The target is an acyl carrier protein from Catenulispora.

Target sequence: MADLTYEDLVSILVEKFAVQPELIRPGITFGDLEIDSLFLVELLLVVEREVQAAIPDDAISAQDTLERAVDIVREQVTAAGTR

Starting antibody Fv, numbered sequentially along each chain: VH: QVQLQESGPGLVKPSETLSLTCTVSGGSVNDRKVSLGWIRQPPGKGLEWIGSIIRRKITSYNPSLKSRVTISVDTSKNQFSLKMNSMTAADTAVYYCARRSLDDEDFSVVFGFKPFQYWGQGTLVTVSS VL: QSALTQPPSVSGAPGQRVAISCTGSSANKGGGLQIHWYQQLPRTAPKLLIYGGSNRPSGVPDRFSGSQSGTSASLVITGLQPEDEADYFCQSFLRRQRQLVFGTGTKVTVL

Predicted complex (target, then binder):
Amino acid sequence: MADLTYEDLVSILVEKFAVQPELIRPGITFGDLEIDSLFLVELLLVVEREVQAAIPDDAISAQDTLERAVDIVREQVTAAGTR
Amino acid sequence: QVQLQESGPGLVKPSETLSLTCTVSGGSVNDRKVSLGWIRQPPGKGLEWIGSIIRRKITSYNPSLKSRVTISVDTSKNQFSLKMNSMTAADTAVYYCARRSLDDEDFSVVFGFKPFQYWGQGTLVTVSS
Amino acid sequence: QSALTQPPSVSGAPGQRVAISCTGSSANKGGGLQIHWYQQLPRTAPKLLIYGGSNRPSGVPDRFSGSQSGTSASLVITGLQPEDEADYFCQSFLRRQRQLVFGTGTKVTVL
Repeated sequence: MADLTYEDLVSILVEKFAVQPELIRPGITFGDLEIDSLFLVELLLVVEREVQAAIPDDAISAQDTLERAVDIVREQVTAAGTR
Repeated sequence: QVQLQESGPGLVKPSETLSLTCTVSGGSVNDRKVSLGWIRQPPGKGLEWIGSIIRRKITSYNPSLKSRVTISVDTSKNQFSLKMNSMTAADTAVYYCARRSLDDEDFSVVFGFKPFQYWGQGTLVTVSS
Repeated sequence: QSALTQPPSVSGAPGQRVAISCTGSSANKGGGLQIHWYQQLPRTAPKLLIYGGSNRPSGVPDRFSGSQSGTSASLVITGLQPEDEADYFCQSFLRRQRQLVFGTGTKVTVL
């Protein structure tokens, strides 16, 4: 299974969600980027295709930082790979 | 192949609650990869999004309507519903149910927001004054 | 008040080209505007015509084309035909307002 890096997540946000790169800095949350629960579901579908693993609908929230989201995704991919 | 059909009363009294149901065939209302929504159109006017729901859990509502709208799912009947409180004459409209696919098969398609690909035929709701 | 503005009407003779603008009043924080177009024939439900600015679903004739730049989008109909007489709506999403929005609508009249 492919792993998701922080750089991969930033690339998805910039290229597919049209986030301005200048807004992305350490500790920023999805909520700070105006990405709420509805958009997070759509983001997770893109991420699932990238990592080829299912990710729970509620695994990431608007209060999560981008860094935390990468950790959460890696945890899900690791759990899928060890099964 | 996916078909949507609205049902409910055509006439509602002022201050009462509208309740509409959309029956879905050719797809599941509990599908993680779809968003189900309600849109209305006052006679001779434009389209207004009311709200959307994914899998009974994740809702998003038009901020101007949010305080009086609830969208819910009944998986046993493969239906989803609209409840709108405190109806007024301004709420007279054709009400459509509609479906978006969230599956991103084309990277040039809207980031974070796919179009409504399937629509019901619409049902006129009149609020008598 | 819609955040997406369209001309109320446009008209053309059969065979002519018409264009419909869709202009946003502001960009989403952190990103751009993505536009879909719907055709609504008289007394029918809207039908998806163009998505993601320029993509045609299967079954939509190639005389319909779309483009977008910045906060604006355009739908172009070439070789205008009588059956193209309908209302046309653009649609997008405003992340800051958490709102899916439709444009004000344009009636196309075929002369």

All structures and binding outcomes here were computed, not measured.

The first trial put threonine in place of heavy Val110 and isoleucine in place of heavy Phe111, and was predicted to boost binding. Thr110 reached target Phe17, where valine had made no steady contact. Phe111 had rested against target Glu15 and Lys16; isoleucine lay against Lys16, Phe17 and Glu42 and formed a backbone hydrogen bond with Lys16. A closer loop fit may have outweighed the loss of heavy Arg100's salt bridge to target Glu42. Both edits were kept.

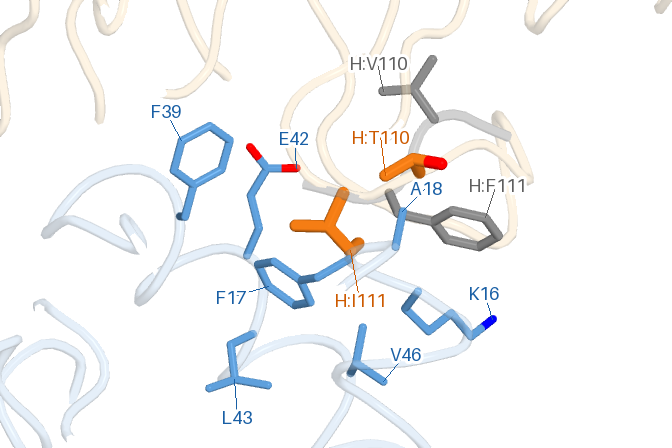
Threonine for heavy Val110 and isoleucine for heavy Phe111 near target Lys16, Phe17 and Glu42, with old side chains gray, new ones orange and target residues blue. Only one of the repeated predictions is pictured each time, with dashes for its possible hydrogen bonds; the discussion ignores those that don't recur across predictions.

Tyrosines in place of heavy Lys33 and heavy Ser35 came out behind the best design so far in the prediction. Tyr33 kept lysine's contact with target Leu45, and Tyr35 added contacts with Leu38 and Glu42. However, heavy Ile58, Leu102 and Asp103 lost their contacts with target Leu38, Glu42 and Arg49, respectively, suggesting that the rings displaced other interactions.

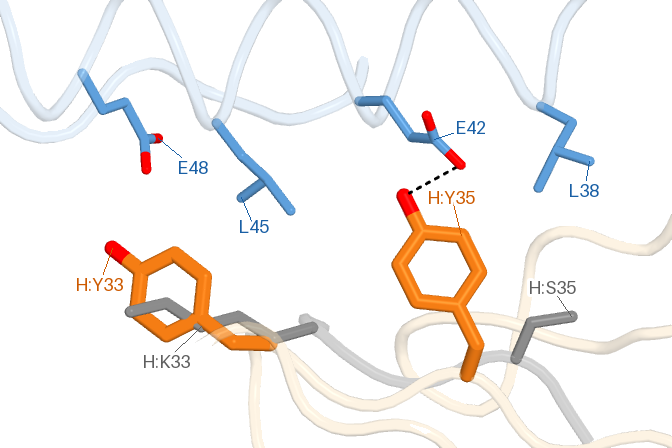
Tyrosines for heavy Lys33 and Ser35, with target Leu38, Glu42, Leu45 and Glu48.

With asparagine in place of heavy Arg55 and lysine in place of light Arg98, predicted affinity was higher. Asn55 traded a salt bridge to target Asp57 for a hydrogen bond, while Lys98 preserved the salt bridge to target Asp36. Both acids retained a partner, but the contacts did not explain the gain. The pair was carried forward.

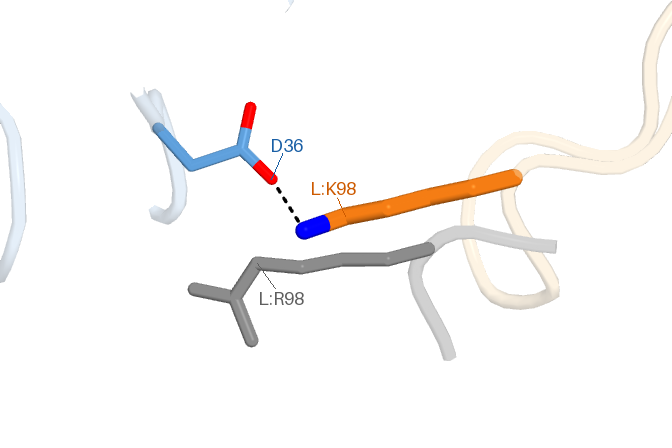
Lysine for light Arg98, with target Asp36.

Glutamate in place of heavy Leu102, with alanine in place of light Gly32, was predicted to diminish binding sharply. Leucine had rested against target Glu42 and glycine had grazed Ala18; neither replacement made steady contact. Heavy Asp104 also lost its salt bridge to target Lys16. Repulsion between the new glutamate and Glu42 was a plausible cause, though that edit was not tested alone.

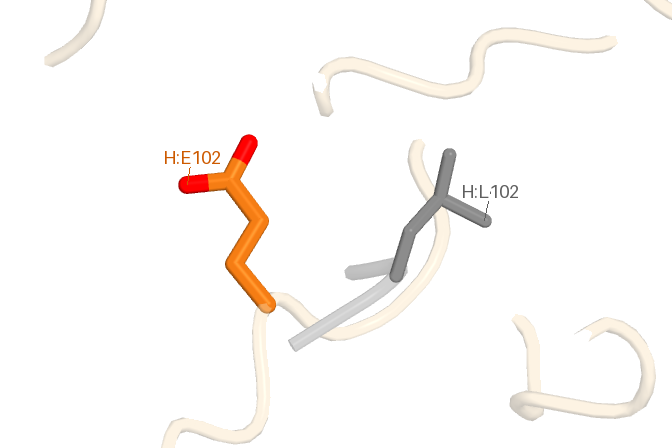
Glutamate for heavy Leu102, with the old binder laid onto the new pose and no target residue close enough to draw.

A design with lysine in place of heavy Arg32 and asparagine in place of light Lys98 was predicted to bind more weakly. Arginine's broad charged group had bridged target Glu48 and Asp57, whereas lysine kept Glu48 and leaned on Leu45. Neutral Asn98 gave up the salt bridge to target Asp36. Either lost charge pair could have mattered.

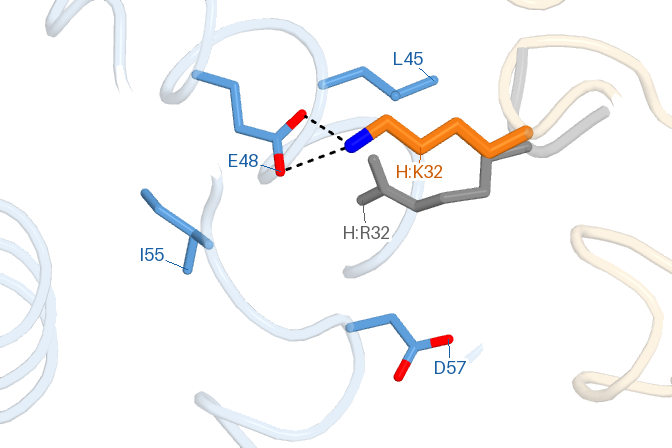
Lysine for heavy Arg32, with target Leu45, Glu48 and Asp57.

Tyrosine in place of heavy Lys33, on its own, came out far behind in the prediction. It kept the contact with target Leu45, removed a positive charge near Arg49 and hydrogen-bonded to Glu48. But the pose shifted, and heavy Asp104 and Ile111 lost their salt bridge and backbone hydrogen bond to target Lys16. The local gains apparently cost more elsewhere.

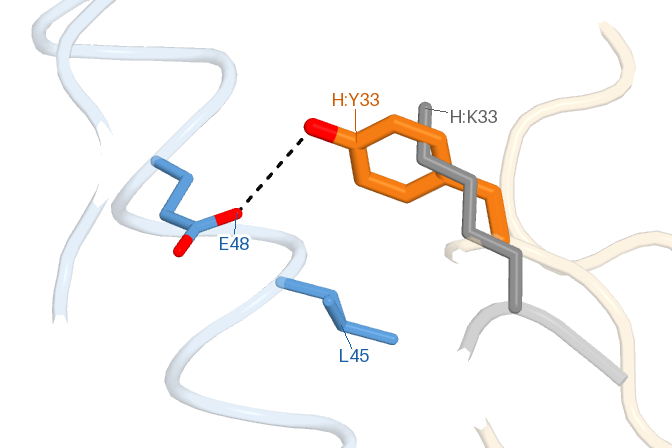
Tyrosine for heavy Lys33, with target Leu45 and Glu48.

With asparagine in place of heavy Asp103 and leucine in place of heavy Glu105, predicted binding was reduced. Both acids had formed salt bridges with target Arg49. Asparagine made no steady contact and leucine only brushed the arginine, so removing both of these negative partners probably explained the decline.

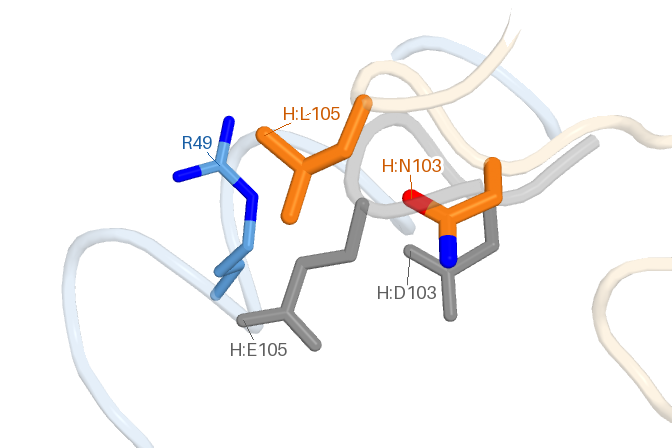
Asparagine for heavy Asp103 and leucine for heavy Glu105, with target Arg49.

Asparagine in place of heavy Ser60 was predicted to bind more tightly. Serine had scarcely reached target Leu38, while the longer side chain settled against it. Nothing else changed notably, suggesting that a modest increase in size filled space beside the leucine. This became the best design so far.

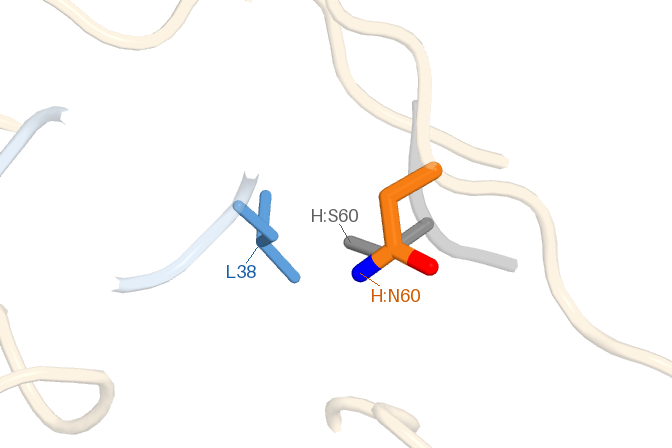
Asparagine for heavy Ser60, with target Leu38.

Lysine in place of light Gly32 left predicted binding essentially unchanged, and was not kept. The faint contact with target Ala18 disappeared, and lysine found no steady partner. This tolerance hinted that the earlier loss with alanine here owed more to the accompanying glutamate at heavy 102.

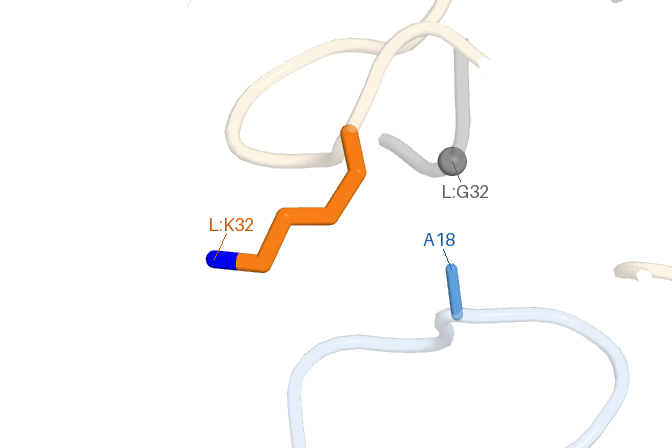
Lysine for light Gly32, with target Ala18.

With arginine in place of heavy Asp103 and leucine in place of light Arg95, predicted affinity was much lower. The charge reversal removed a salt bridge to target Arg49 and may have introduced repulsion. Light Arg95 had lain against target Phe17 and hydrogen-bonded to its backbone; leucine, whose side chain cannot donate that bond, touched Phe39 instead. The two effects could not be separated.

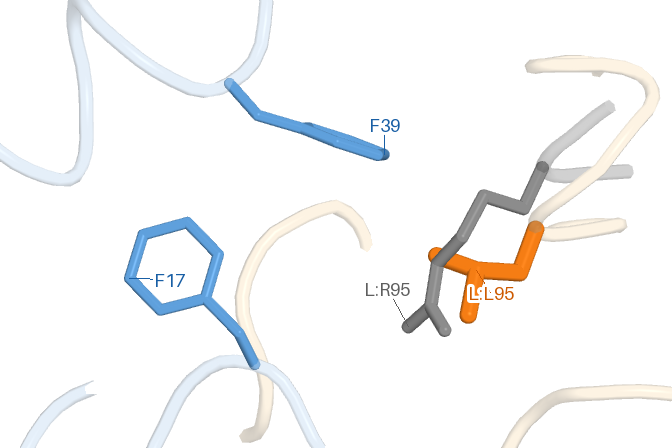
Leucine for light Arg95, with target Phe17 and Phe39.

Tyrosine in place of heavy Ser35, tried alone, was predicted to diminish binding. The ring reached target Leu38, where serine had made no steady contact, but heavy Ile58 lost touch with Val41. Both designs with Tyr35 fell behind, which suggested that this position had little room for bulk.

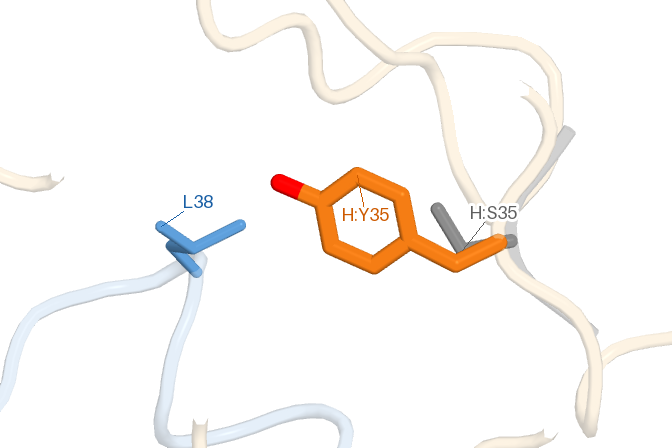
Tyrosine for heavy Ser35, with target Leu38.

Glycine in place of heavy Lys57 came out about level in the prediction and was not adopted. A salt bridge to target Asp57 vanished, and heavy Ile58 exchanged its contact with target Val41 for one with Ser37. The bridge seemed dispensable, perhaps because Asp57 had other partners.

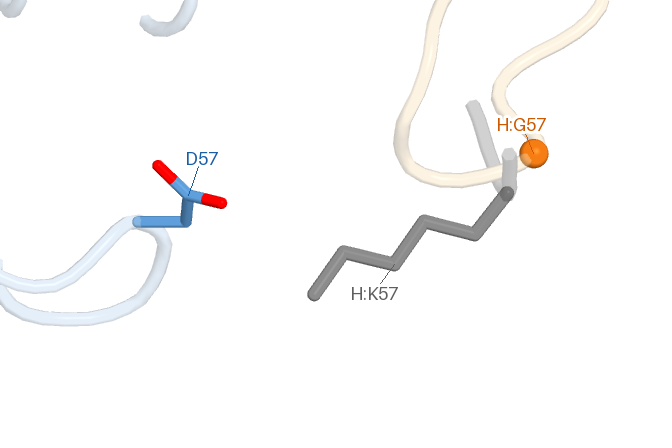
Glycine for heavy Lys57, with target Asp57.

Tyrosine in place of heavy Lys33, now alongside heavy Asn60, was predicted to bind more weakly than the best design so far. The ring added target Val41 to lysine's Leu45 contact and hydrogen-bonded to Glu48. Yet heavy Asp104 again lost its salt bridge to target Lys16, so accommodating the ring may have disturbed the fit elsewhere.

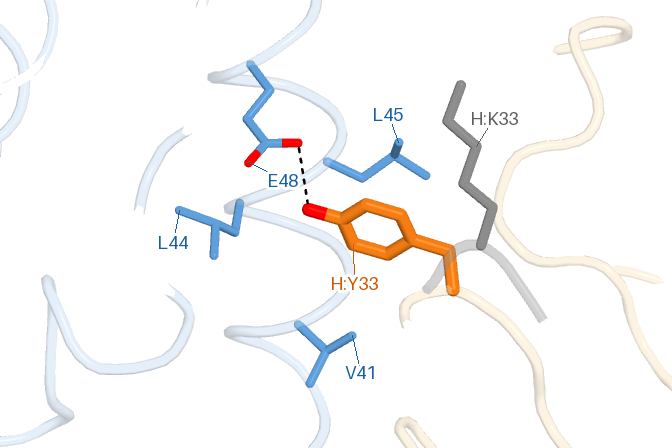
Tyrosine for heavy Lys33, with target Val41, Leu45 and Glu48.

With serine in place of heavy Asp103, predicted binding was about the same, and the edit was not retained. Serine made no steady contact, and the salt bridges from heavy 103 and 105 to target Arg49 were lost, but heavy Asp104 formed one instead. Arg49 therefore appeared to need an acid in this loop, though not necessarily at position 103.

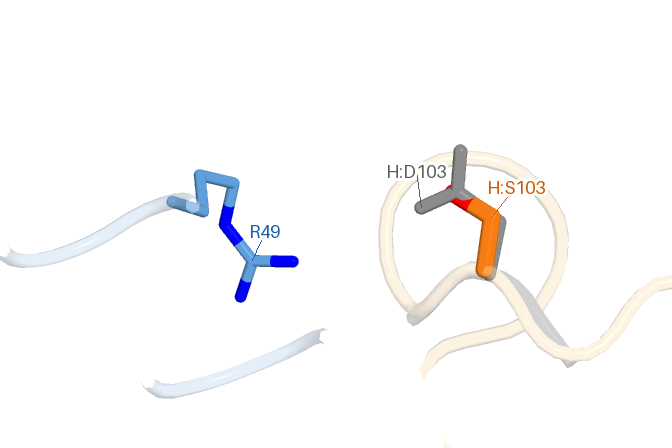
Serine for heavy Asp103, with target Arg49.

Phenylalanine in place of heavy Ile111 was predicted to boost binding, and was kept. It retained isoleucine's contacts and backbone hydrogen bond while extending to target Ile12, Leu43 and Val46, a hydrophobic patch well suited to an aromatic ring. Heavy Ser108 also gained a hydrogen bond to target Lys16, and heavy Lys114 a salt bridge to Glu42. This restored the starting residue with much broader contacts, possibly helped by the neighboring Thr110.

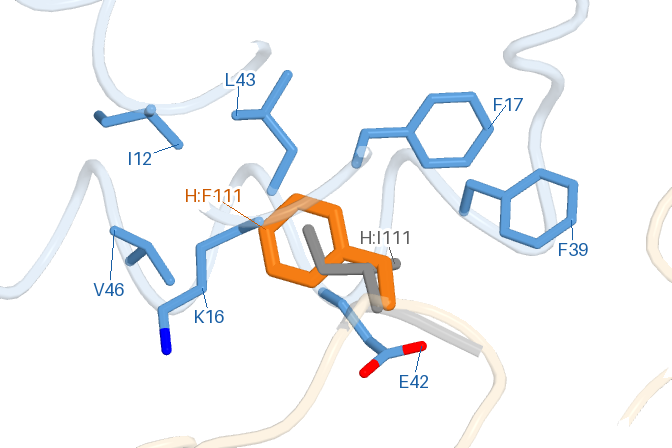
Phenylalanine for heavy Ile111, with target Ile12, Lys16, Phe17, Leu43 and Val46.

That design was the best overall, with a confidently modeled interface and predicted affinity far higher than at the start. It differed from the starting antibody by heavy Asn55, Asn60 and Thr110 and light Lys98.

Final sequence: VH: QVQLQESGPGLVKPSETLSLTCTVSGGSVNDRKVSLGWIRQPPGKGLEWIGSIINRKITNYNPSLKSRVTISVDTSKNQFSLKMNSMTAADTAVYYCARRSLDDEDFSVTFGFKPFQYWGQGTLVTVSS VL: QSALTQPPSVSGAPGQRVAISCTGSSANKGGGLQIHWYQQLPRTAPKLLIYGGSNRPSGVPDRFSGSQSGTSASLVITGLQPEDEADYFCQSFLRRQKQLVFGTGTKVTVL

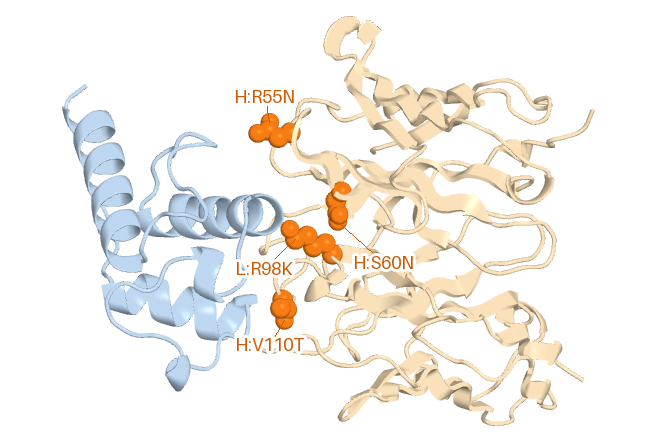
The final complex, with the target pale blue, the binder pale orange and side chains that differ from the start as orange spheres.

Overall, the predictions favored a hydrophobic core with complementary charges around it. An aromatic ring at heavy 111 covered target Ile12, Phe17, Leu43 and Val46, with heavy Thr110 and light Arg95 also against Phe17. Along the helix bearing target Leu38, Phe39 and Val41, the best design used hydrophobic side chains at heavy 54 and 58 and light 93, and asparagine was preferred to serine at heavy 60.

The favored charge pattern placed acids in heavy 103 to 105 opposite target Lys16 and Arg49, arginine at heavy 32 opposite Glu48 and Asp57, and lysines at light 98 and heavy 114 opposite Asp36 and Glu42. Heavy 55 could meet target Asp57 with a neutral hydrogen bond, and light Gly32, heavy Lys57 and heavy Asp103 each tolerated a substitution.

The predictions disfavored tyrosine at heavy 33 or 35, despite the contacts it added. On the less certain evidence of paired edits, they also argued against an acid at heavy 102, a positive charge at heavy 103, leucine at light 95, and removing salt bridges to target Arg49 or Asp36 without replacing them.